# Shaping a nanobody for a coral DED protein

A phenylalanine sits next to a cluster of glutamates on a helical stretch of our target, a DED domain-containing protein from the coral Pocillopora damicornis. What should a nanobody offer a surface that is both oily and acidic?

Target sequence: MAQSTPPPNISLPARNTAEFNAFLAKIADQITEEELEEMKFLCDRSQTNNSLPRGKLHAIINPREFLSFLRHHDKICLEDVSYLLWLLRNVGRSELAASVEEQDT

Starting nanobody: EVQLVESGGGVVQPGGSLRLSCVASRITLSGRVVAWYRQTPGNQRDWLATITIDDNPIYADSVKGRFTVSRDNAKNTVYLQMNSLRPEDTALYYCRDRNGNYWGQGTLVTVSS

The predicted pose of the binder on its target:
Amino acid sequence: MAQSTPPPNISLPARNTAEFNAFLAKIADQITEEELEEMKFLCDRSQTNNSLPRGKLHAIINPREFLSFLRHHDKICLEDVSYLLWLLRNVGRSELAASVEEQDT
Amino acid sequence: EVQLVESGGGVVQPGGSLRLSCVASRITLSGRVVAWYRQTPGNQRDWLATITIDDNPIYADSVKGRFTVSRDNAKNTVYLQMNSLRPEDTALYYCRDRNGNYWGQGTLVTVSS
């Protein structure tokens, strides 16, 4: 049986932090280790004197931790996942980005 | 049928340089995410570098500052310029089209004194 899906619960606005974290976890589970390293590189390169602590960024080893890090530092939030979409497209996950974007309408 | 062909491998001394090429047929690499990997016997393939659809180069820490990935759309080719080569860079090097999940057959790089 294929994994259930409507796209992850992103078609409903998350009503609280737990729902948003669940959404982020579903996205994270689809990110590979190499894509994670690519995203970390893009984050480090794209920031110009911004709020992402580089030491913590480099220490991140899993995608769930990475997305939590972005949320904690206000790079992504309930109403605005555009930074996440940019990252996904740049590492070759345009299909995942499109499914996230489709639910946003 | 889609083919990716790597070339430019060879034997080089430590500190040397090589430029690898990845030429595609039956697909256009323009607008695709293309990545380079390497593999030693008995180990998993290691990701090295990616060139994104926006031509942003991305590097693994182990090669950052020594390797450069680039694309020539007119020749349907992606390059990996490898400088300051070390014996631990000895491996079979692959390119991969990430969008279609196509791999080349690899080109061997041997770094030895």

All structures and outcomes here come from comparing computed models, with nothing measured. Numbering runs sequentially along each chain, without an antibody scheme. Each candidate is built on the best design so far, called the template, and compared with it.

## I58V

Binder Ile58 lies in CDR2, the second binding loop, and has no assignable partners because the starting nanobody cannot be placed reliably on the target. Does I58V bring about stronger binding?

No, predicted binding weakens. Valine is one carbon smaller, but the placement stays uncertain, so contacts offer no explanation.

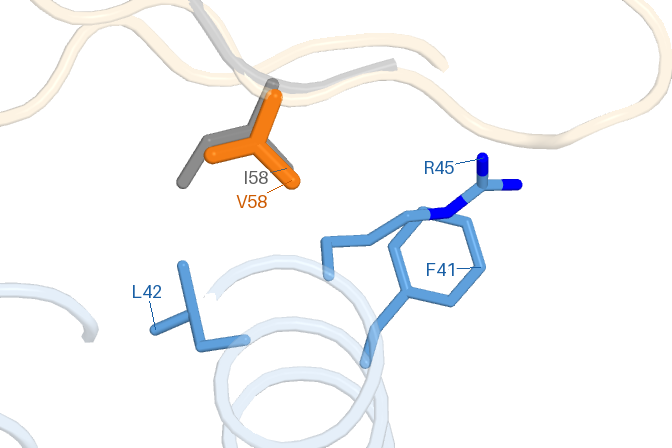
I58V near target Phe41, Leu42 and Arg45 (blue), with the old side chain (gray) overlaid on the model of the new one (orange). The close-ups each come from a single predicted structure, whose polar contacts are dashed; the discussion ignores those that don't recur across predictions.

## T50N+I58Y+Y59M

Suppose T50N+I58Y+Y59M is introduced at three CDR2 positions with no established partners. What happens to binding?

It probably weakens. The loop gains an amide and effectively moves an aromatic ring along by one position, yet finds no dependable fit. We cannot single out one substitution.

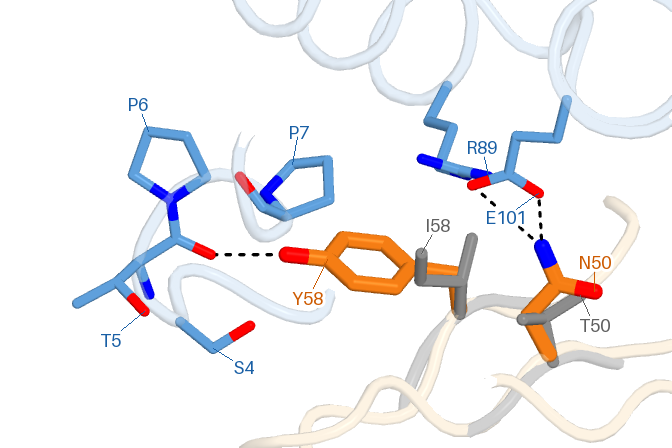
I58Y and T50N, old binder overlaid, near target Ser4 to Pro7, Arg89 and Glu101.

## P57T+I58L

Binder Pro57 and Ile58 likewise lack defined contacts. Can we check whether P57T+I58L gives the target a stronger partner?

It gives a weaker one, by prediction. Threonine frees the backbone and leucine shifts a side-chain branch, but the complex is too uncertain to show why the pair loses ground.

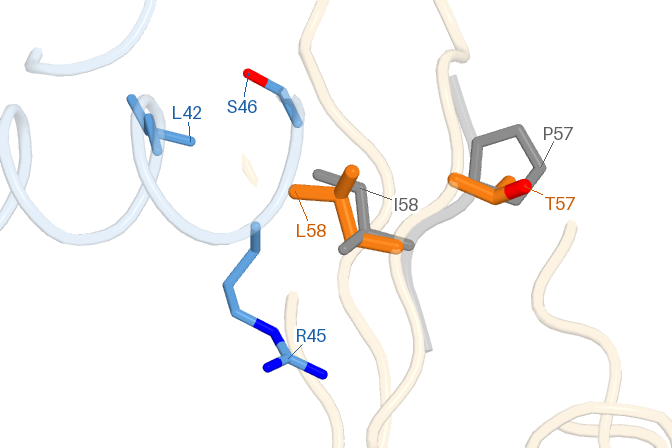
P57T and I58L, old binder overlaid, near target Leu42, Arg45 and Ser46.

## D54L+Y59R

This candidate removes an acid from CDR2 and adds a base, at positions without known partners. Where does D54L+Y59R land relative to the template?

Below it, in predicted binding. Extra positive charge might seem suited to a glutamate-rich helix, but no reliable docking emerges.

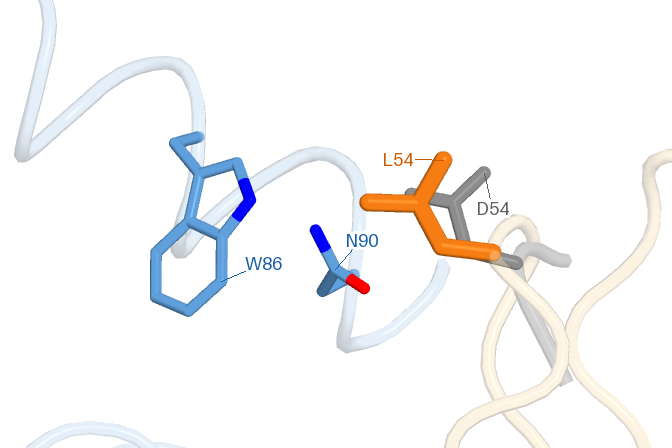
D54L with target Trp86 and Asn90.

## P57L

Now Pro57, still without a defined partner, changes alone. Might P57L be expected to bind more poorly?

No, it should bind better, and it becomes the template. The nanobody now takes a definite position, with Leu57 just grazing target Phe41. So light a contact hardly explains the gain. Perhaps leucine lets CDR2 settle differently, although removing proline did not suffice in P57T+I58L.

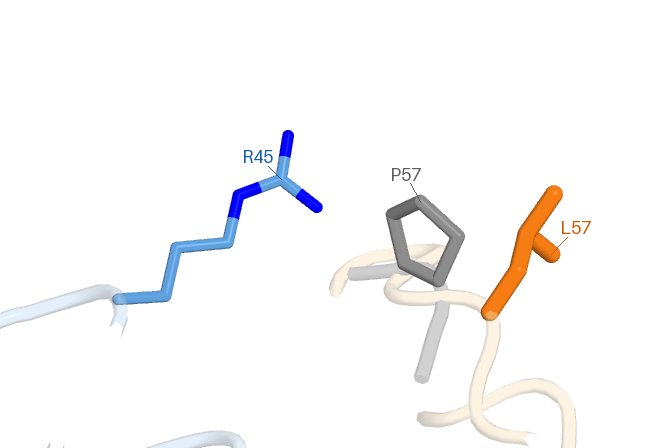
P57L with target Arg45.

## V33H

In this template, Val33 of CDR1 rests against target Val91 and Gly92. How would you characterise the outcome of V33H?

Greatly impaired binding is predicted, and the defined placement is lost. Histidine is larger and more polar, so it probably fits badly where a target helix gives way to a loop.

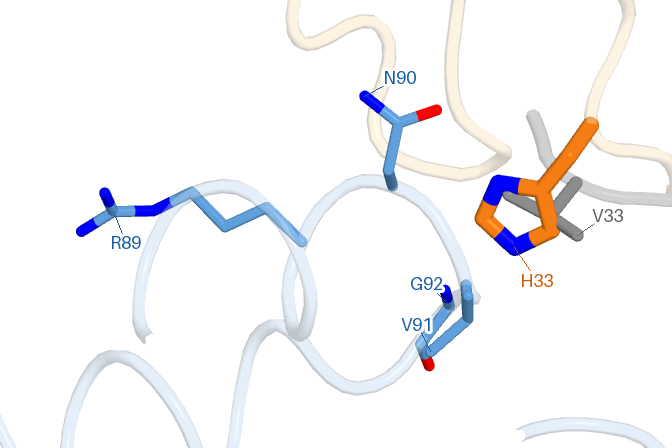
V33H with target Arg89, Asn90, Val91 and Gly92.

## D54K+I58V

Binder Asp54 hydrogen-bonds to target Asn90, while Ile58 lies against target Glu38 and Phe41. Does D54K+I58V strengthen binding?

No, predicted binding falls steeply, with no trustworthy arrangement left. Reversing the charge at position 54 may disrupt the Asn90 bond, but this candidate cannot separate the two substitutions.

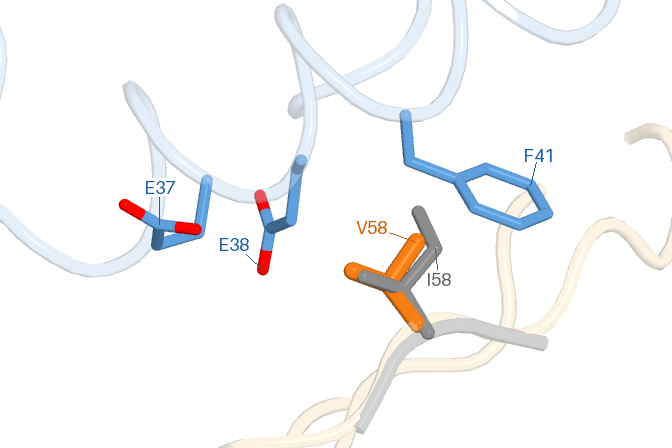
I58V superimposed on the template complex, with target Glu37, Glu38 and Phe41.

## R96Y

Arg96, in CDR3, forms a salt bridge with target Glu34. Suppose we introduce R96Y: what follows?

Binding probably weakens, and the model no longer settles on a placement. Tyrosine removes the charge and brings a bulky, rigid ring, so we cannot assume that the missing salt bridge is responsible.

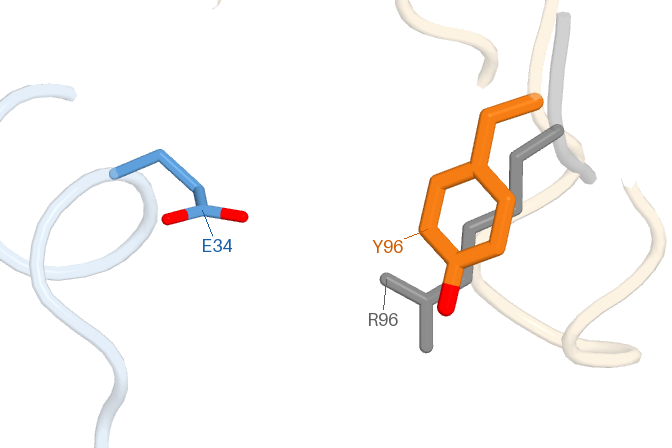
R96Y with target Glu34.

## R98N

Nearby in CDR3, Arg98 pairs with the charge of target Glu38 and hydrogen-bonds to the backbone of target Val91. Would R98N make a stronger partner?

No, a much weaker one is predicted, with no clear docking. Short, neutral asparagine presumably cannot link these two parts of the site.

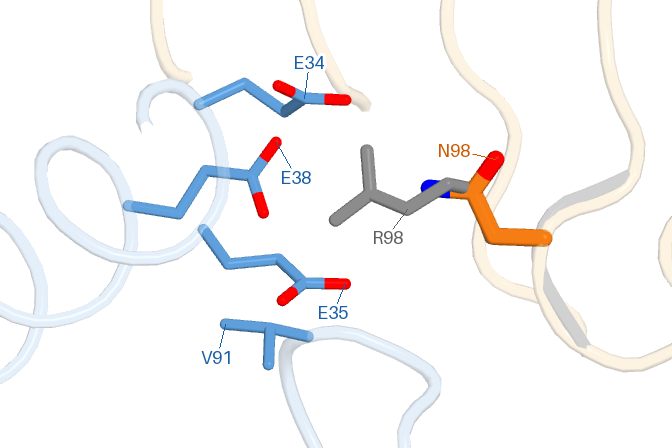
R98N superimposed on the template complex, with target Glu34, Glu35, Glu38 and Val91.

## I58V+R96H

Recall that binder Ile58 meets target Glu38 and Phe41, and binder Arg96 pairs with target Glu34. Where does I58V+R96H land against the template?

Far above it in predicted binding, and both substitutions are carried forward. Val58 keeps the same partners, while His96 makes no lasting contact. Binder Arg98 gains packing against target Glu35, and framework Trp47 loses its hydrogen bond and packing with Glu38.

The interface may have shifted into a better seat, though neither substitution can take sole credit. The Glu34 salt bridge is evidently dispensable here.

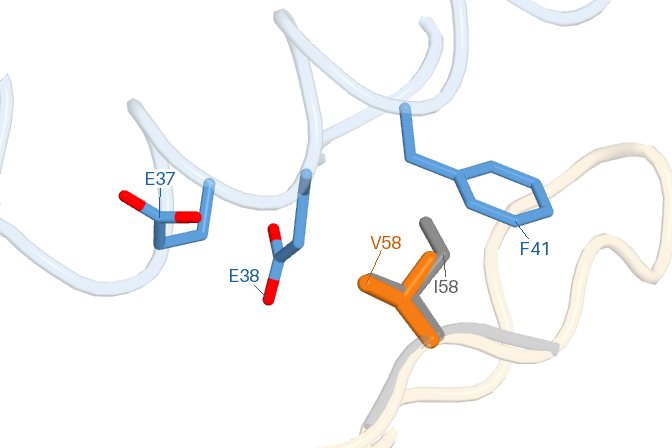
I58V with target Glu37, Glu38 and Phe41.

## I53S+N56E

In CDR2, Ile53 brushes target Arg89 and Asn90. Binder Asn56 lies against target Phe41 and Leu42 and hydrogen-bonds to Arg45. Might I53S+N56E bind more poorly?

Yes, far poorer binding is expected, and the placement becomes unreliable. Glutamate could pair with Arg45 in principle, but may be too long or too charged beside Phe41 and Leu42. Serine also gives up hydrophobic surface.

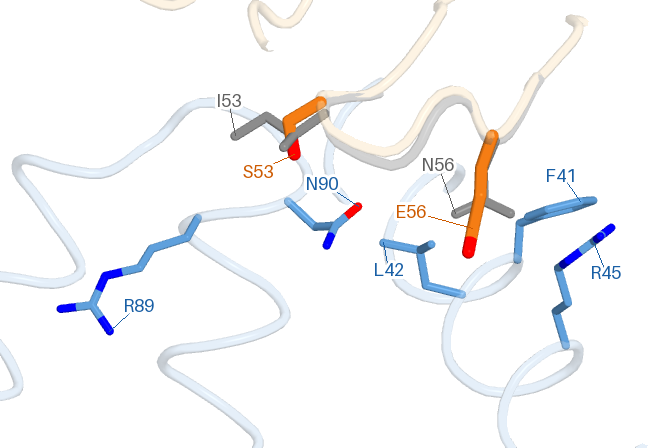
I53S and N56E superimposed on the template complex, with target Phe41, Leu42, Arg45, Arg89 and Asn90.

## T52L

Thr52 of CDR2 makes only glancing contact with target Asn90. How would you describe binding after T52L?

Severely impaired, according to the prediction. Leucine trades a hydroxyl for a longer hydrocarbon chain, but without a dependable complex, contacts cannot explain the loss on this template.

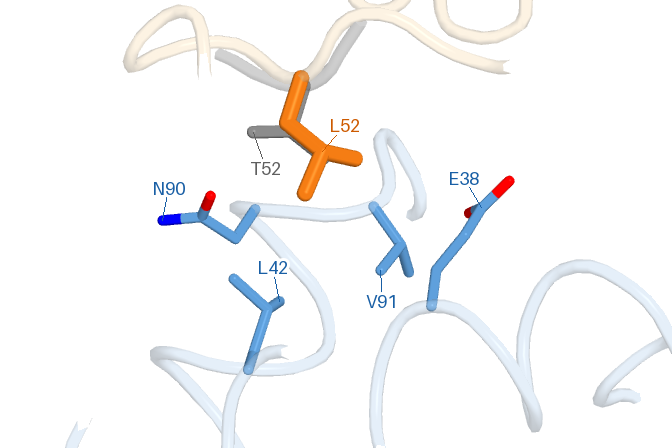
T52L superimposed on the template complex, with target Glu38, Leu42, Asn90 and Val91.

## T52L+D54E+N99Q

Binder Thr52 skims target Asn90, Asp54 hydrogen-bonds to it, and Asn99 in CDR3 just reaches target Gly92. Does T52L+D54E+N99Q bring stronger binding?

Yes, stronger binding is predicted, and this candidate becomes the template. Leu52 nestles against target Glu38, Leu42 and Val91, and Gln99 rests on Gly92. Glu54 now only grazes Asn90, while binder Asn56 loses its packing with Leu42.

Leucine appears to fill a largely hydrophobic gap. Since it was harmful alone, its value seems to depend on one or both companions.

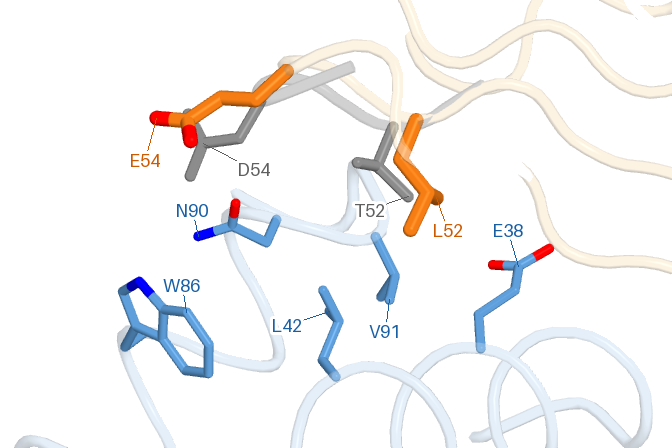
T52L and D54E with target Glu38, Leu42, Trp86, Asn90 and Val91.

## V33K+I53S+V58H

Binder Val33 contacts target Val91 and Gly92, Ile53 now leans on Asn90, and Val58 meets Glu38 and Phe41. Suppose we make V33K+I53S+V58H: what happens?

Binding probably weakens greatly, and no clear docking survives. Three nonpolar contact residues turn polar or charged at once, which plausibly spoils the packing, though their shares are unknown.

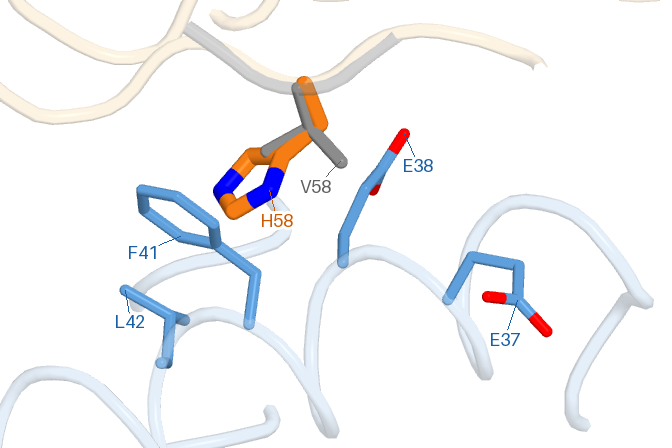
V58H superimposed on the template complex, with target Glu37, Glu38, Phe41 and Leu42.

## L52F+N56D

Binder Leu52 sits among target Glu38, Leu42 and Val91, while Asn56 touches Phe41 and hydrogen-bonds to Arg45. Can you tell whether L52F+N56D gives a stronger partner?

The prediction is a far weaker one, without a settled placement. Phenylalanine may overfill the gap, or aspartate may bring unwelcome charge to an already acidic helix.

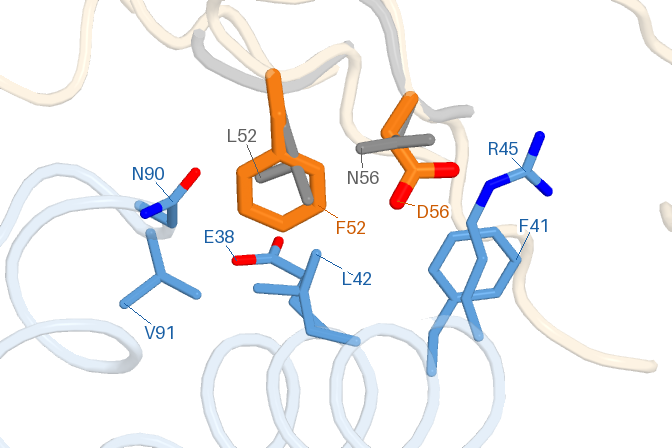
L52F and N56D superimposed on the template complex, with target Glu38, Phe41, Leu42, Arg45, Asn90 and Val91.

## L52N

Here Leu52 alone changes, putting an amide of similar size where it meets target Glu38, Leu42 and Val91. Where does L52N land?

Far below the template in predicted binding. Asn52 hydrogen-bonds to target Asn90, and binder Glu54 gains packing there, but leucine's contacts disappear. The polar bond apparently cannot repay the lost hydrophobic burial.

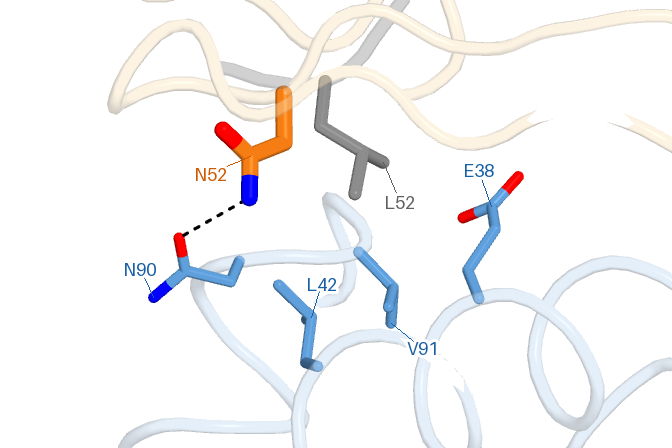
L52N with target Glu38, Leu42, Asn90 and Val91.

## V33W+I53H+N56M

Binder Val33 and Ile53 cover the target from Asn90 to Gly92, and Asn56 engages target Phe41 and Arg45. Might V33W+I53H+N56M bind more poorly?

Yes, much poorer binding is expected, with no reliable arrangement. Tryptophan may crowd position 33, as suspected for histidine, and methionine cannot replace the amide's hydrogen bond. Any of the three substitutions could contribute.

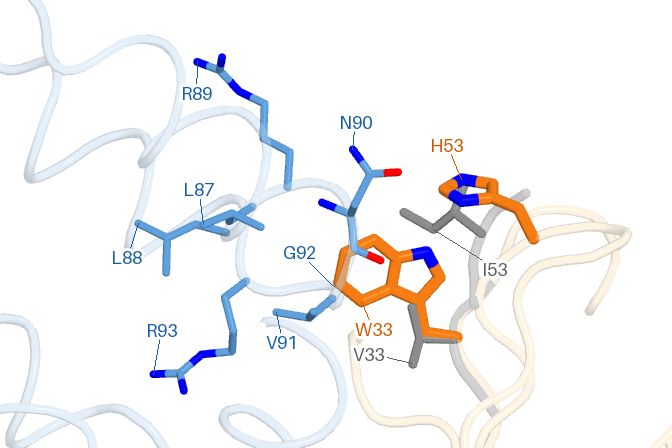
V33W and I53H superimposed on the template complex, with target Leu87 through Arg93.

## R98K

Binder Arg98 lies along target Glu35, forms salt bridges with Glu35 and Glu38, and hydrogen-bonds to the Val91 backbone. How would you characterise R98K, which keeps the charge?

Predicted binding is heavily impaired. Lys98 retains both salt bridges but loses the packing and the backbone bond. This suggests that arginine's flat guanidinium group, which donates hydrogen bonds in several directions, supplies something charge alone cannot.

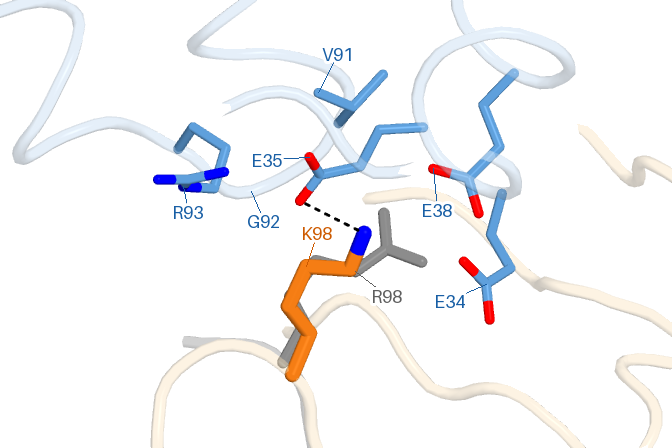
R98K with target Glu34, Glu35, Glu38 and Val91 through Arg93.

## L52T+V58I

This candidate restores two starting residues, replacing Leu52 against target Glu38, Leu42 and Val91, and Val58 against Glu38 and Phe41. Does L52T+V58I strengthen binding?

No, predicted binding drops sharply. Ile58 keeps valine's partners, but Thr52 merely brushes target Asn90. Binder Glu54 gains packing with Asn90, and Asn56 with Leu42. Losing leucine's contacts is a likely cause, consistent with L52N, although V58I may contribute.

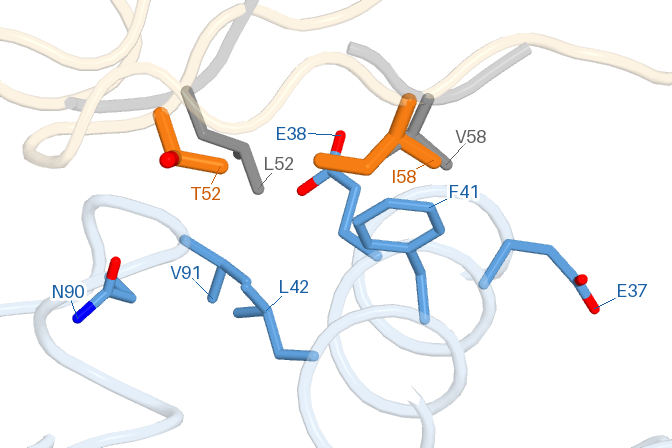
L52T and V58I with target Glu37, Glu38, Phe41, Leu42, Asn90 and Val91.

## T52L+D54E+P57L+I58V+R96H+N99Q

The best design accumulates P57L, then I58V+R96H, then T52L+D54E+N99Q. It is predicted to bind far better than the start, through a confidently modelled interface.

Final nanobody: EVQLVESGGGVVQPGGSLRLSCVASRITLSGRVVAWYRQTPGNQRDWLATILIEDNLVYADSVKGRFTVSRDNAKNTVYLQMNSLRPEDTALYYCHDRQGNYWGQGTLVTVSS

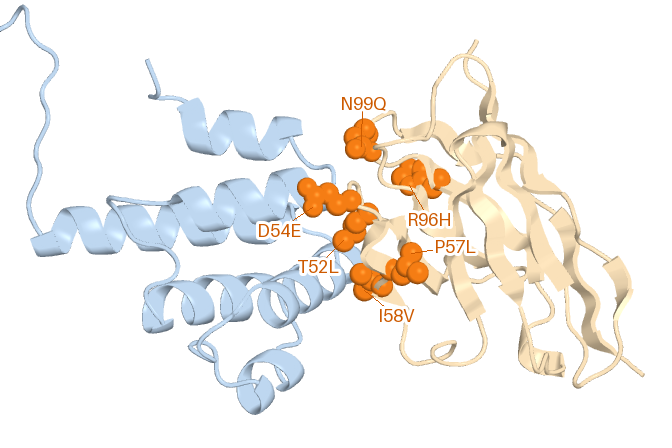
The whole final complex, with the target pale blue, the binder pale orange and side chains that differ from the start as orange spheres.

So what does this target want? The predictions favor a binder that joins the acidic helix around target Glu38 to the stretch from Asn90 to Gly92. Binder Arg98 does this through salt bridges and a backbone hydrogen bond. Leu52 does it through aliphatic packing, but is favored only in the company of Glu54 and Gln99, whose roles remain unseparated.

Around these, the favored design has compact nonpolar side chains: Val33 against target Val91 and Gly92, Ile53 against Asn90, and Val58 against Glu38 and Phe41. Neutral amides serve the edges, with binder Asn56 at target Phe41 and Arg45, and Gln99 at Gly92. Leu57 helps despite little contact, and His96 is favored as a pair with Val58.

Binder Thr50 hydrogen-bonds to target Glu38, framework Tyr37 does so to Glu34, and Trp47 lies against Glu34 and Glu37, though none of these is tested alone.

The predictions argue against lysine or asparagine at binder position 98, bulky residues at 33, and a polar replacement for an established Leu52. Less directly, they disfavor acids at 56 and polar residues at 53, both seen only in combinations. They also favor judging each substitution in context, since I58V and T52L each lose alone and both belong to the best design.